The target was a DUF551 domain-containing protein.

Target sequence: MSGWIKVSGTEDVPIGEWLVIMANGKKGFCEVNKTRNGTIAVINGHFYFDLAPVIAYHALPTYEEEINNG

Starting antibody Fv, with each chain numbered sequentially: VH: QVQLVQSGAEVKKPGSSVKVSCRASGGTLDDYLVSWVRQAPGQGLEWMGGIIPGVDYIHYAQKFQGRVTITADASTSTAYMELSSLRSEDTAVYYCAREDSDFDPELLEPLEEKSYWGQGTLVTVSS VL: AIRMTQSPSSVSASVGDRVTITCRASQSIDDDLAWYQQKPGKAPKLLIYSASSLKSGVPSRFSGSGSGTDFTLTISSLQPEDFATYYCQQDYINPLTFGPGTKVDIK

Co-folded model of the target and the binder:
């Protein structure tokens, strides 16, 4: 809940692996890469180029966070 | 378990406005798309717009742009839809709905989709 | 906005019949399609999400298939409780949109 970082689209998401919320309300695992032709996002196994529908991202939990929360 | 409870039926005159509430019990609305869907008598379902309260995201269907306002109050887990400049063709049952398409960040797998609908609010627009 | 169409608009069928309902999107929506059942006076009930994933508690006689633009809901052996109106909905991109519905009546 807290810790969501709002963005205007996938181009604002840093390179890396994230939990995301899409504009249609769906959440997913997102892998973001930046290329000279734009941003590539893979969200739940689907490829998106540029204007992918990401509106927020969140760090994935770490092992220490899982232990402390679990 | 989440339940969506809507405000009661309303009778309105043409040209007025109506504001329908939708309260979630048993959960939060913050990071879910809450949609407003209407159904005129004998007609199909029509998506009006939606809100994701915790990330300040709102989208309106073009047909309703300028007449509909969707808001939410996270502290009470309540969403609102206000429709202005009412006409007789706005007579319908208005539903709020929330489709939970969650993802397990530890297993990296989508969870089973869950669907919650309010009981509907009849709005009758007549002179 | 993505236009959704359904065929047929209505069907009269007997208990035990196989009923097939089709849904078409005006552009690709991948597998982001839901099927809803609605009975008079009730809110819609989700049957199938992601084109082919059956909600828990929904009878296995319901199945969904398709991806891209063409989708199908099949009821393999119609039961008395299945007489209702069925809607497809794309949940790929806002504005979300519903098909016009298919009414399944007893005959």
């Amino acid at each position: 809940m807290s810790g969501w970082i709002k963005v205007s689209g996938t181009e604002d998401v840093p390179i890396g692996e994230w939990l995301v919320i899409m504009a249609n309300g769906k959440k997913g695992f997102c892998e973001v890469n930046k290329t000279r032709n734009g941003t590539i996002a893979v969200i739940n196994g689907h490829f998106y180029f540029d204007l992918a529908p990401v509106i927020a991202y969140h760090a994935l939990p770490t092992y220490e966070e899982e232990i402390n929360n679990g | 378990q989440v339940q969506l409870v809507q405000s009661g039926a309303e009778v309105k005159k043409p040209g007025s406005s109506v504001k329908v509430s939708c309260r979630a019990s048993g959960g939060t609305l913050d990071d879910y798309l809450v949609s407003w869907v209407r159904q005129a008598p004998g007609q199909g379902l029509e998506w009006m717009g939606g809100i994701i309260p915790g990330v300040d995201y709102i989208h309106y269907a073009q047909k309703f742009q300028g007449r509909v306002t969707i808001t939410a109050d996270a502290s009470t887990s309540t969403a609102y839809m206000e429709l202005s400049s009412l006409r007789s063709e706005d007579t319908a049952v208005y539903y709020c709905a929330r489709e939970d398409s969650d993802f397990d960040p530890e297993l990296l797998e989508p969870l089973e989709e869950k669907s919650y609908w309010g009981q509907g609010t009849l709005v009758t627009v007549s002179s | 906005a993505i236009r959704m169409t359904q065929s047929p608009s209505s069907v009269s069928a007997s208990v035990g019949d196989r009923v097939t309902i089709t849904c078409r999107a005006s552009q690709s929506i991948d597998d982001d399609l839901a099927w809803y059942q609605q009975k008079p006076g009730k809110a819609p009930k989700l049957l199938i999400y992601s084109a082919s994933s059956l909600k828990s508690g929904v009878p296995s006689r319901f199945s969904g298939s398709g991806s891209g633009t063409d989708f199908t809901l099949t009821i393999s052996s119609l039961q008395p409780e299945d007489f209702a109106t069925y809607y497809c909905q794309q949940d790929y991109i806002n504005p979300l949109t519903f098909g016009p519905g298919t009414k399944v009546d007893i005959k």

Every structure and outcome described here was computed, and none was measured.

The first variant changed light-chain Tyr92 to Lys, and the predicted effect was positive. This CDR-L3 residue kept its backbone hydrogen bond to target Asn24 and added a hydrogen bond to the backbone of target Asp50. A flexible, positively charged side chain may suit the surroundings of that acidic residue. The variant became the running best.

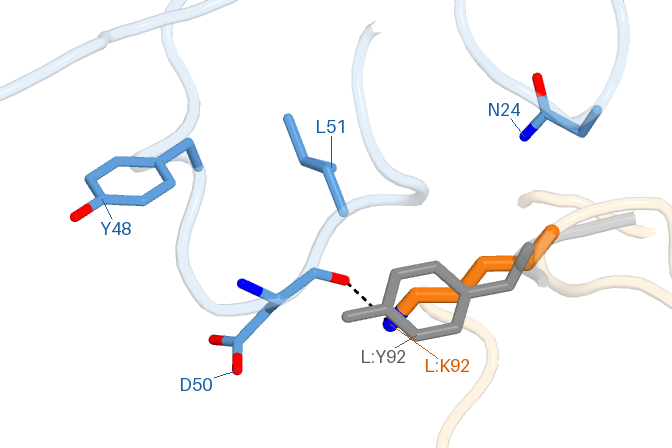
Light-chain Tyr92 to Lys near target Asn24 and Asp50, with the old side chain gray, the new one orange and target residues blue. In every panel, a dashed line is a polar contact in that particular model; the text counts only contacts that most of the models share.

Heavy-chain Tyr57 to Ile, paired with light-chain Asp32 to Pro, had a negative predicted effect. The isoleucine still touched target Ile55 but no longer reached target Ala23, and the proline gave up a salt bridge to target Lys26. Heavy-chain Glu113 formed its own bridge to that lysine, while heavy-chain Asp31 lost one to target Lys27. Either mutation could have been responsible, and neither was kept.

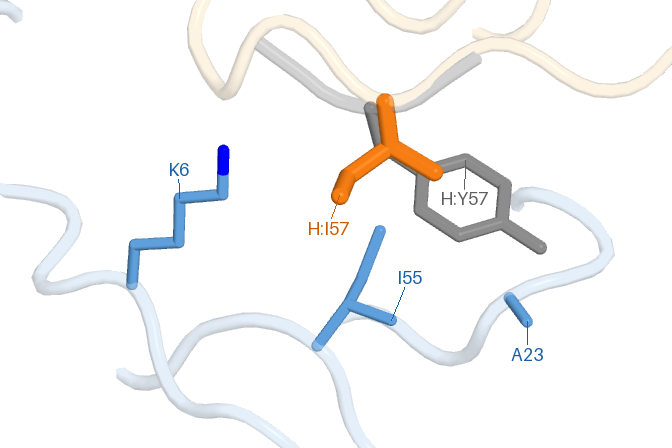
Heavy-chain Tyr57 to Ile, with target Lys6, Ala23 and Ile55.

The next variant combined heavy-chain Val34 to Ile and Phe103 to Tyr with light-chain Lys55 to Gln and Lys92 to Phe. Its predicted effect was negative. The first and third of these made no stable target contact before or after, and heavy-chain Tyr103 covered the same surface as phenylalanine. Light-chain Phe92 could not donate a side-chain hydrogen bond to target Asp50, a plausible cost that this variant did not isolate.

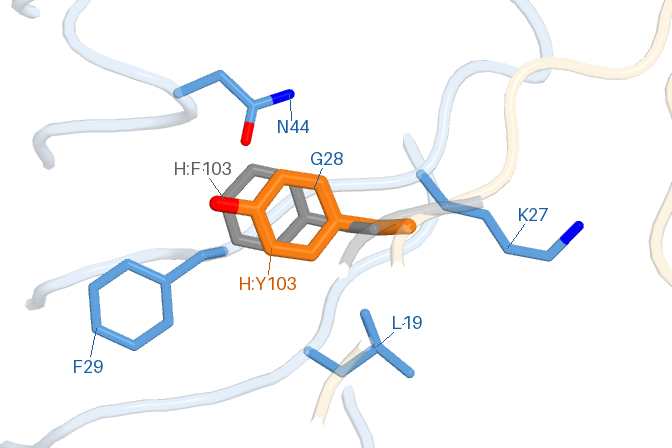
Heavy-chain Phe103 to Tyr, with target Leu19, Lys27, Gly28, Phe29 and Asn44.

When heavy-chain Val34 to Ile and Asp102 to Glu accompanied light-chain Lys92 to Glu and Ile93 to Ser, the predicted effect was negative. Heavy-chain Glu102 preserved the salt bridge to target Lys27, so the visible losses lay in the light chain. There, Glu92 dropped the hydrogen bond to target Asp50, whose charge it might also repel, and the small Ser93 lost isoleucine's packing against target Ala52.

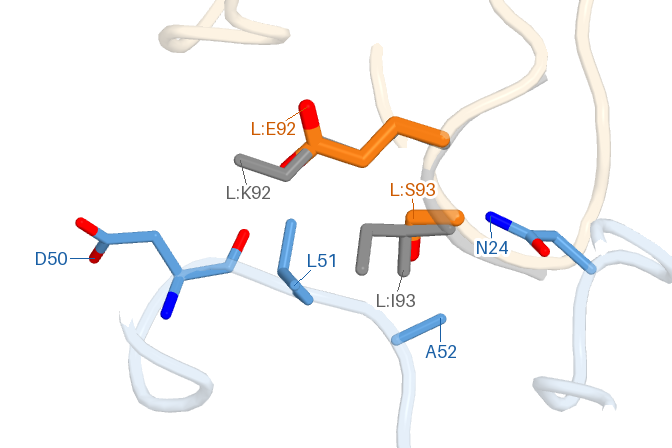
Light-chain Lys92 to Glu and Ile93 to Ser, with target Asn24, Asp50, Leu51 and Ala52.

Heavy-chain Leu33 to Arg, Ile52 to Leu, Phe103 to Tyr and Glu106 to His together had a strongly negative predicted effect. Several of the binder's new contacts looked useful: Leu52 settled against target Ile21 and Gly25, and His106 replaced a like-charge encounter with target Glu66 by a hydrogen bond. However, Arg33 traded packing on target Asn24 for a hydrogen bond to its backbone, and Tyr103 lost target Leu19 and Lys27. Poorer packing may have outweighed the gains, although no single mutation could be blamed.

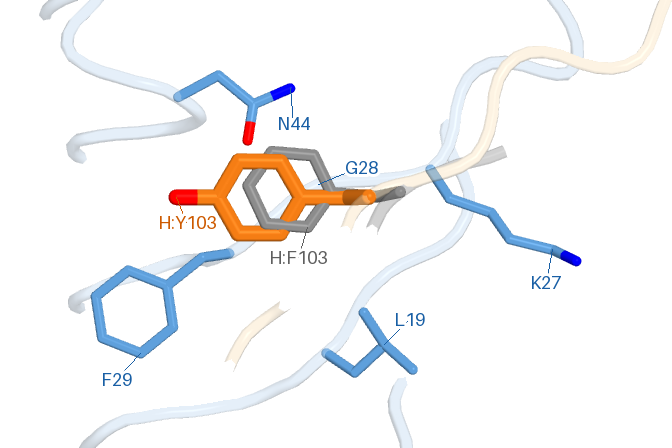
Heavy-chain Phe103 to Tyr, with target Leu19, Lys27, Gly28, Phe29 and Asn44.

For light-chain Asp32 to Gln, the predicted effect was neutral. The salt bridge to target Lys26 became a hydrogen bond, and light-chain Asp91 gained a backbone hydrogen bond to the same lysine. An uncharged polar partner apparently sufficed here. The running best, still carrying only light-chain Lys92, stayed in place.

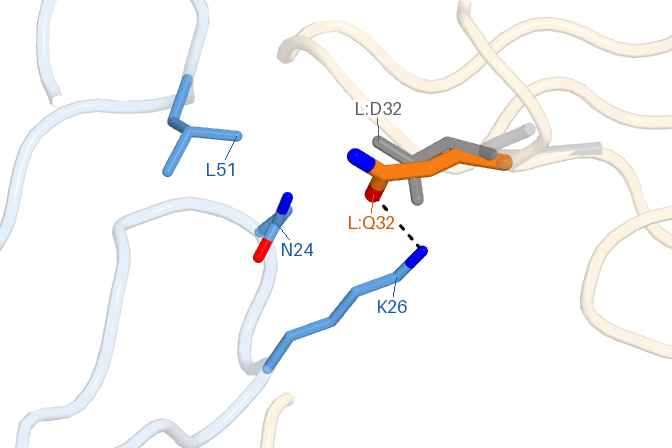
Light-chain Asp32 to Gln, with target Asn24, Lys26 and Leu51.

Returning light-chain Lys92 to Tyr while changing light-chain Ile93 to Ser gave a negative predicted effect. This time the tyrosine both hydrogen-bonded to the backbone of target Asp50 and packed against it, while the serine again lost target Ala52. That hydrogen bond evidently did not guarantee a good outcome; the missing positive charge or the lost isoleucine may have mattered more.

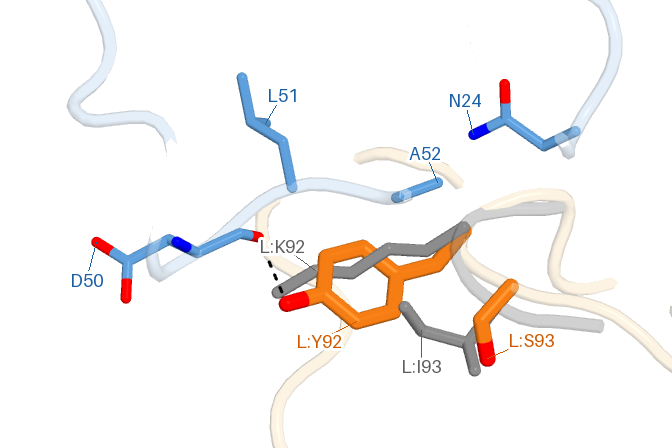
Light-chain Lys92 to Tyr and Ile93 to Ser, with target Asn24, Asp50, Leu51 and Ala52.

Heavy-chain Leu108 to Trp was negative in its predicted effect. Both side chains rested on target Phe29, so the larger ring found no new partner, and heavy-chain Phe103 lost its packing on target Lys27. The extra bulk may have disturbed how CDR-H3 sat on the target's strands.

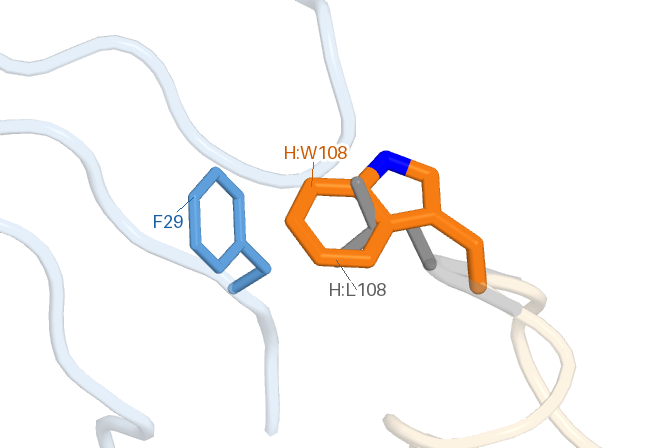
Heavy-chain Leu108 to Trp, with target Phe29.

Changing heavy-chain Asp30 to Tyr had essentially no predicted effect. Contact moved from target Met1 to target Ser2, suggesting that the target's N-terminus was indifferent to these very different side chains. The mutation was not retained.

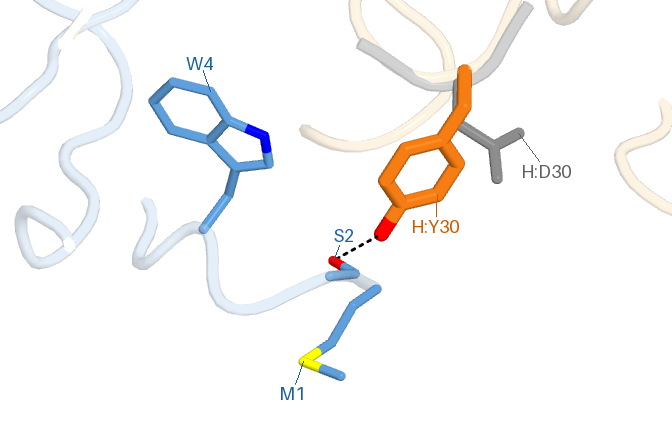
Heavy-chain Asp30 to Tyr, with target Met1, Ser2 and Trp4.

With heavy-chain Tyr32 to Thr, the predicted effect was negative. Tyrosine had only grazed target Lys27, and threonine made no stable contact. So small a loss hardly explained the result; the ring may instead have supported the shape of the binder's loops.

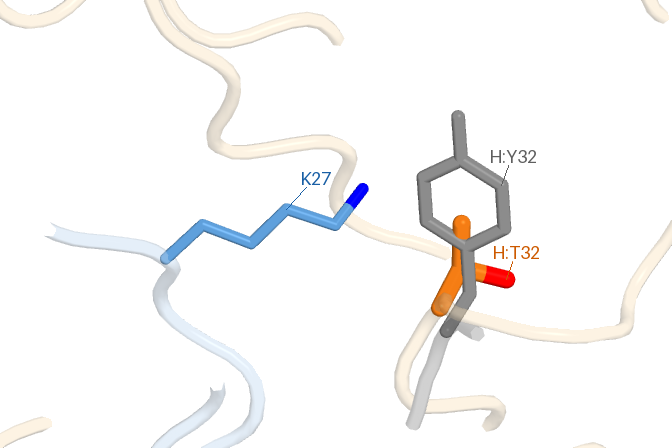
Heavy-chain Tyr32 to Thr, with target Lys27.

Heavy-chain Phe103 to Val, made alongside light-chain Asp30 to Ser, had a positive predicted effect. Valine kept target Leu19, Lys27 and Gly28 but released Phe29 and Asn44, and heavy-chain Pro110 now packed on that asparagine. Light-chain residue 30 only brushed target Asp50 in either form, though serine removed a negative charge beside it. Better seating of CDR-H3 or reduced repulsion could each account for the gain. Both mutations joined light-chain Lys92 in the running best.

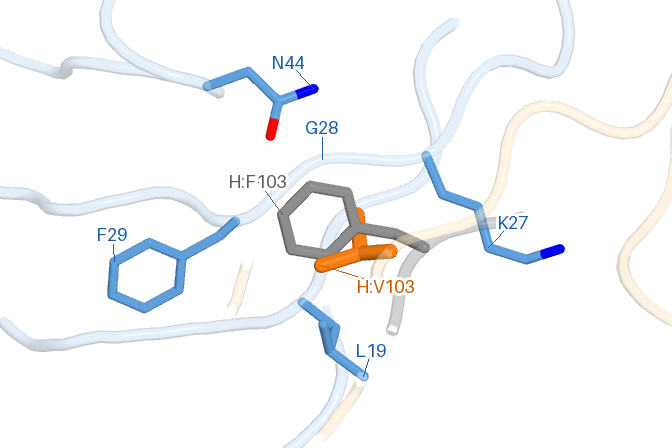
Heavy-chain Phe103 to Val, with target Leu19, Lys27, Gly28, Phe29 and Asn44.

A variant carrying heavy-chain Tyr32 to Ile and Tyr57 to Phe showed a negative predicted effect. The phenylalanine preserved packing on target Ala23 and Ile55, the isoleucine still skimmed target Lys27, and heavy-chain Leu33 even gained contact with target Gly25. The contacts did not explain the decline, although it echoed the earlier removal of heavy-chain Tyr32.

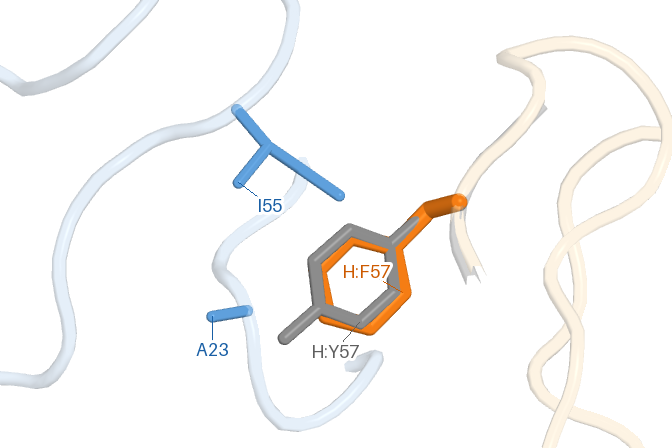
Heavy-chain Tyr57 to Phe, with target Ala23 and Ile55.

For heavy-chain Tyr32 to Leu together with Leu108 to Ile, the predicted effect was strongly negative. Residue 32 remained marginal at target Lys27, but residue 108 left target Phe29 and Leu60 and only grazed target Asn44 and Gly45. Heavy-chain Asp102 also lost its salt bridge to target Lys27, and heavy-chain Ser101 exchanged its backbone-to-backbone bond with that lysine for a side-chain one. CDR-H3 seemed to have shifted, perhaps through isoleucine's branching near the backbone, the loss of the tyrosine, or both.

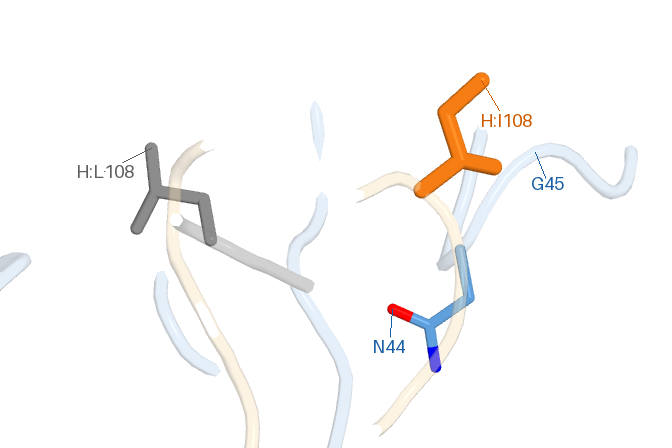
Heavy-chain Leu108 to Ile near target Asn44 and Gly45, with the old binder laid onto the new pose.

Heavy-chain Ser101 to Arg proved neutral in its predicted effect. Arginine kept the packing on target Lys26 and the backbone bond with target Lys27, and added a hydrogen bond to the backbone of target Asn24. It also placed a positive charge beside target Lys26, and some packing elsewhere was lost. These changes may have cancelled out, and serine was retained.

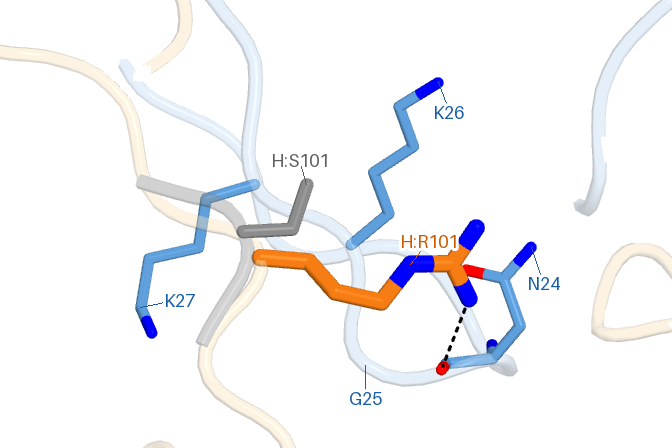
Heavy-chain Ser101 to Arg, with target Asn24, Gly25, Lys26 and Lys27.

Combining heavy-chain Ile52 to Phe, Glu99 to Tyr and Ser115 to Asp with light-chain Asp32 to Gln produced a positive predicted effect. Heavy-chain Phe52 packed on target Ile21 and Gly25, which isoleucine had only brushed, while Tyr99 grazed target Lys26 and Asp115 made no stable contact. Light-chain Gln32 hydrogen-bonded to target Lys26 and lay against target Leu51, although light-chain Lys92 lost its bond to target Asn24. Fuller packing may have helped, but leucine had made the same contacts as Phe52 in a much poorer variant, and Gln32 alone had been neutral. All four mutations were kept, with none individually credited.

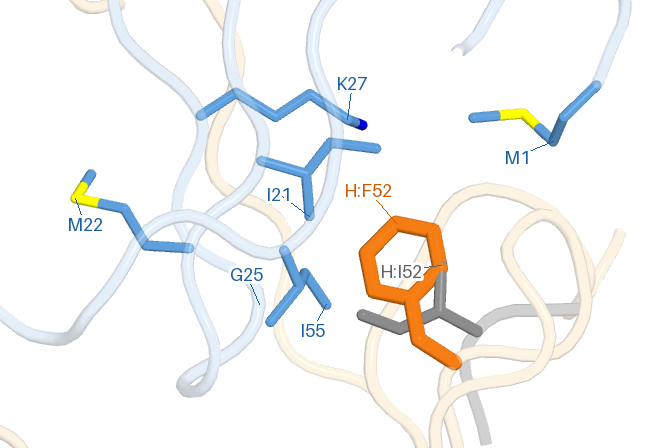
Heavy-chain Ile52 to Phe, with target Met1, Ile21, Met22, Gly25, Lys27 and Ile55.

This variant was the best overall, with a confidently modelled interface and a large predicted improvement over the start. It carried heavy-chain Phe52, Tyr99, Val103 and Asp115, and light-chain Ser30, Gln32 and Lys92.

Final sequence: VH: QVQLVQSGAEVKKPGSSVKVSCRASGGTLDDYLVSWVRQAPGQGLEWMGGIFPGVDYIHYAQKFQGRVTITADASTSTAYMELSSLRSEDTAVYYCARYDSDVDPELLEPLEEKDYWGQGTLVTVSS VL: AIRMTQSPSSVSASVGDRVTITCRASQSISDQLAWYQQKPGKAPKLLIYSASSLKSGVPSRFSGSGSGTDFTLTISSLQPEDFATYYCQQDKINPLTFGPGTKVDIK

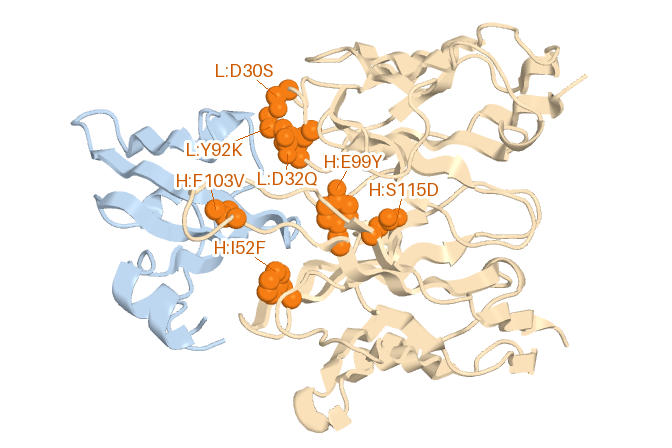
The final complex, with the target pale blue, the binder pale orange and side chains that differ from the start as orange spheres.

The predictions favored a binder that met the target's lysines with acidic or polar groups: light-chain Asp91 and Gln32 at Lys26, heavy-chain Asp102 and Ser101 at Lys27, and heavy-chain Asp56 at Lys6. Near target Asp50, they favored light-chain Lys92, the only gain traced to a single mutation, and possibly an uncharged residue at light-chain position 30.

Nonpolar and aromatic heavy-chain residues carried the packing in the preferred model. Leu33 covered target Asn24 and Gly25, Phe52 met target Ile21 and Gly25, and Tyr57 met target Ala23 and Ile55. In CDR-H3, compact Val103 lay on target Leu19, Lys27 and Gly28, and Leu108 on target Phe29 and Leu60.

The predictions argued against enlarging heavy-chain Leu108 or replacing heavy-chain Tyr32, despite the latter's marginal contact. Less certainly, because other mutations accompanied them, they disfavored isoleucine at heavy-chain 108, arginine at heavy-chain 33, tyrosine at heavy-chain 103, replacement of heavy-chain Tyr57, proline at light-chain 32, glutamate or phenylalanine at light-chain 92, and serine at light-chain 93.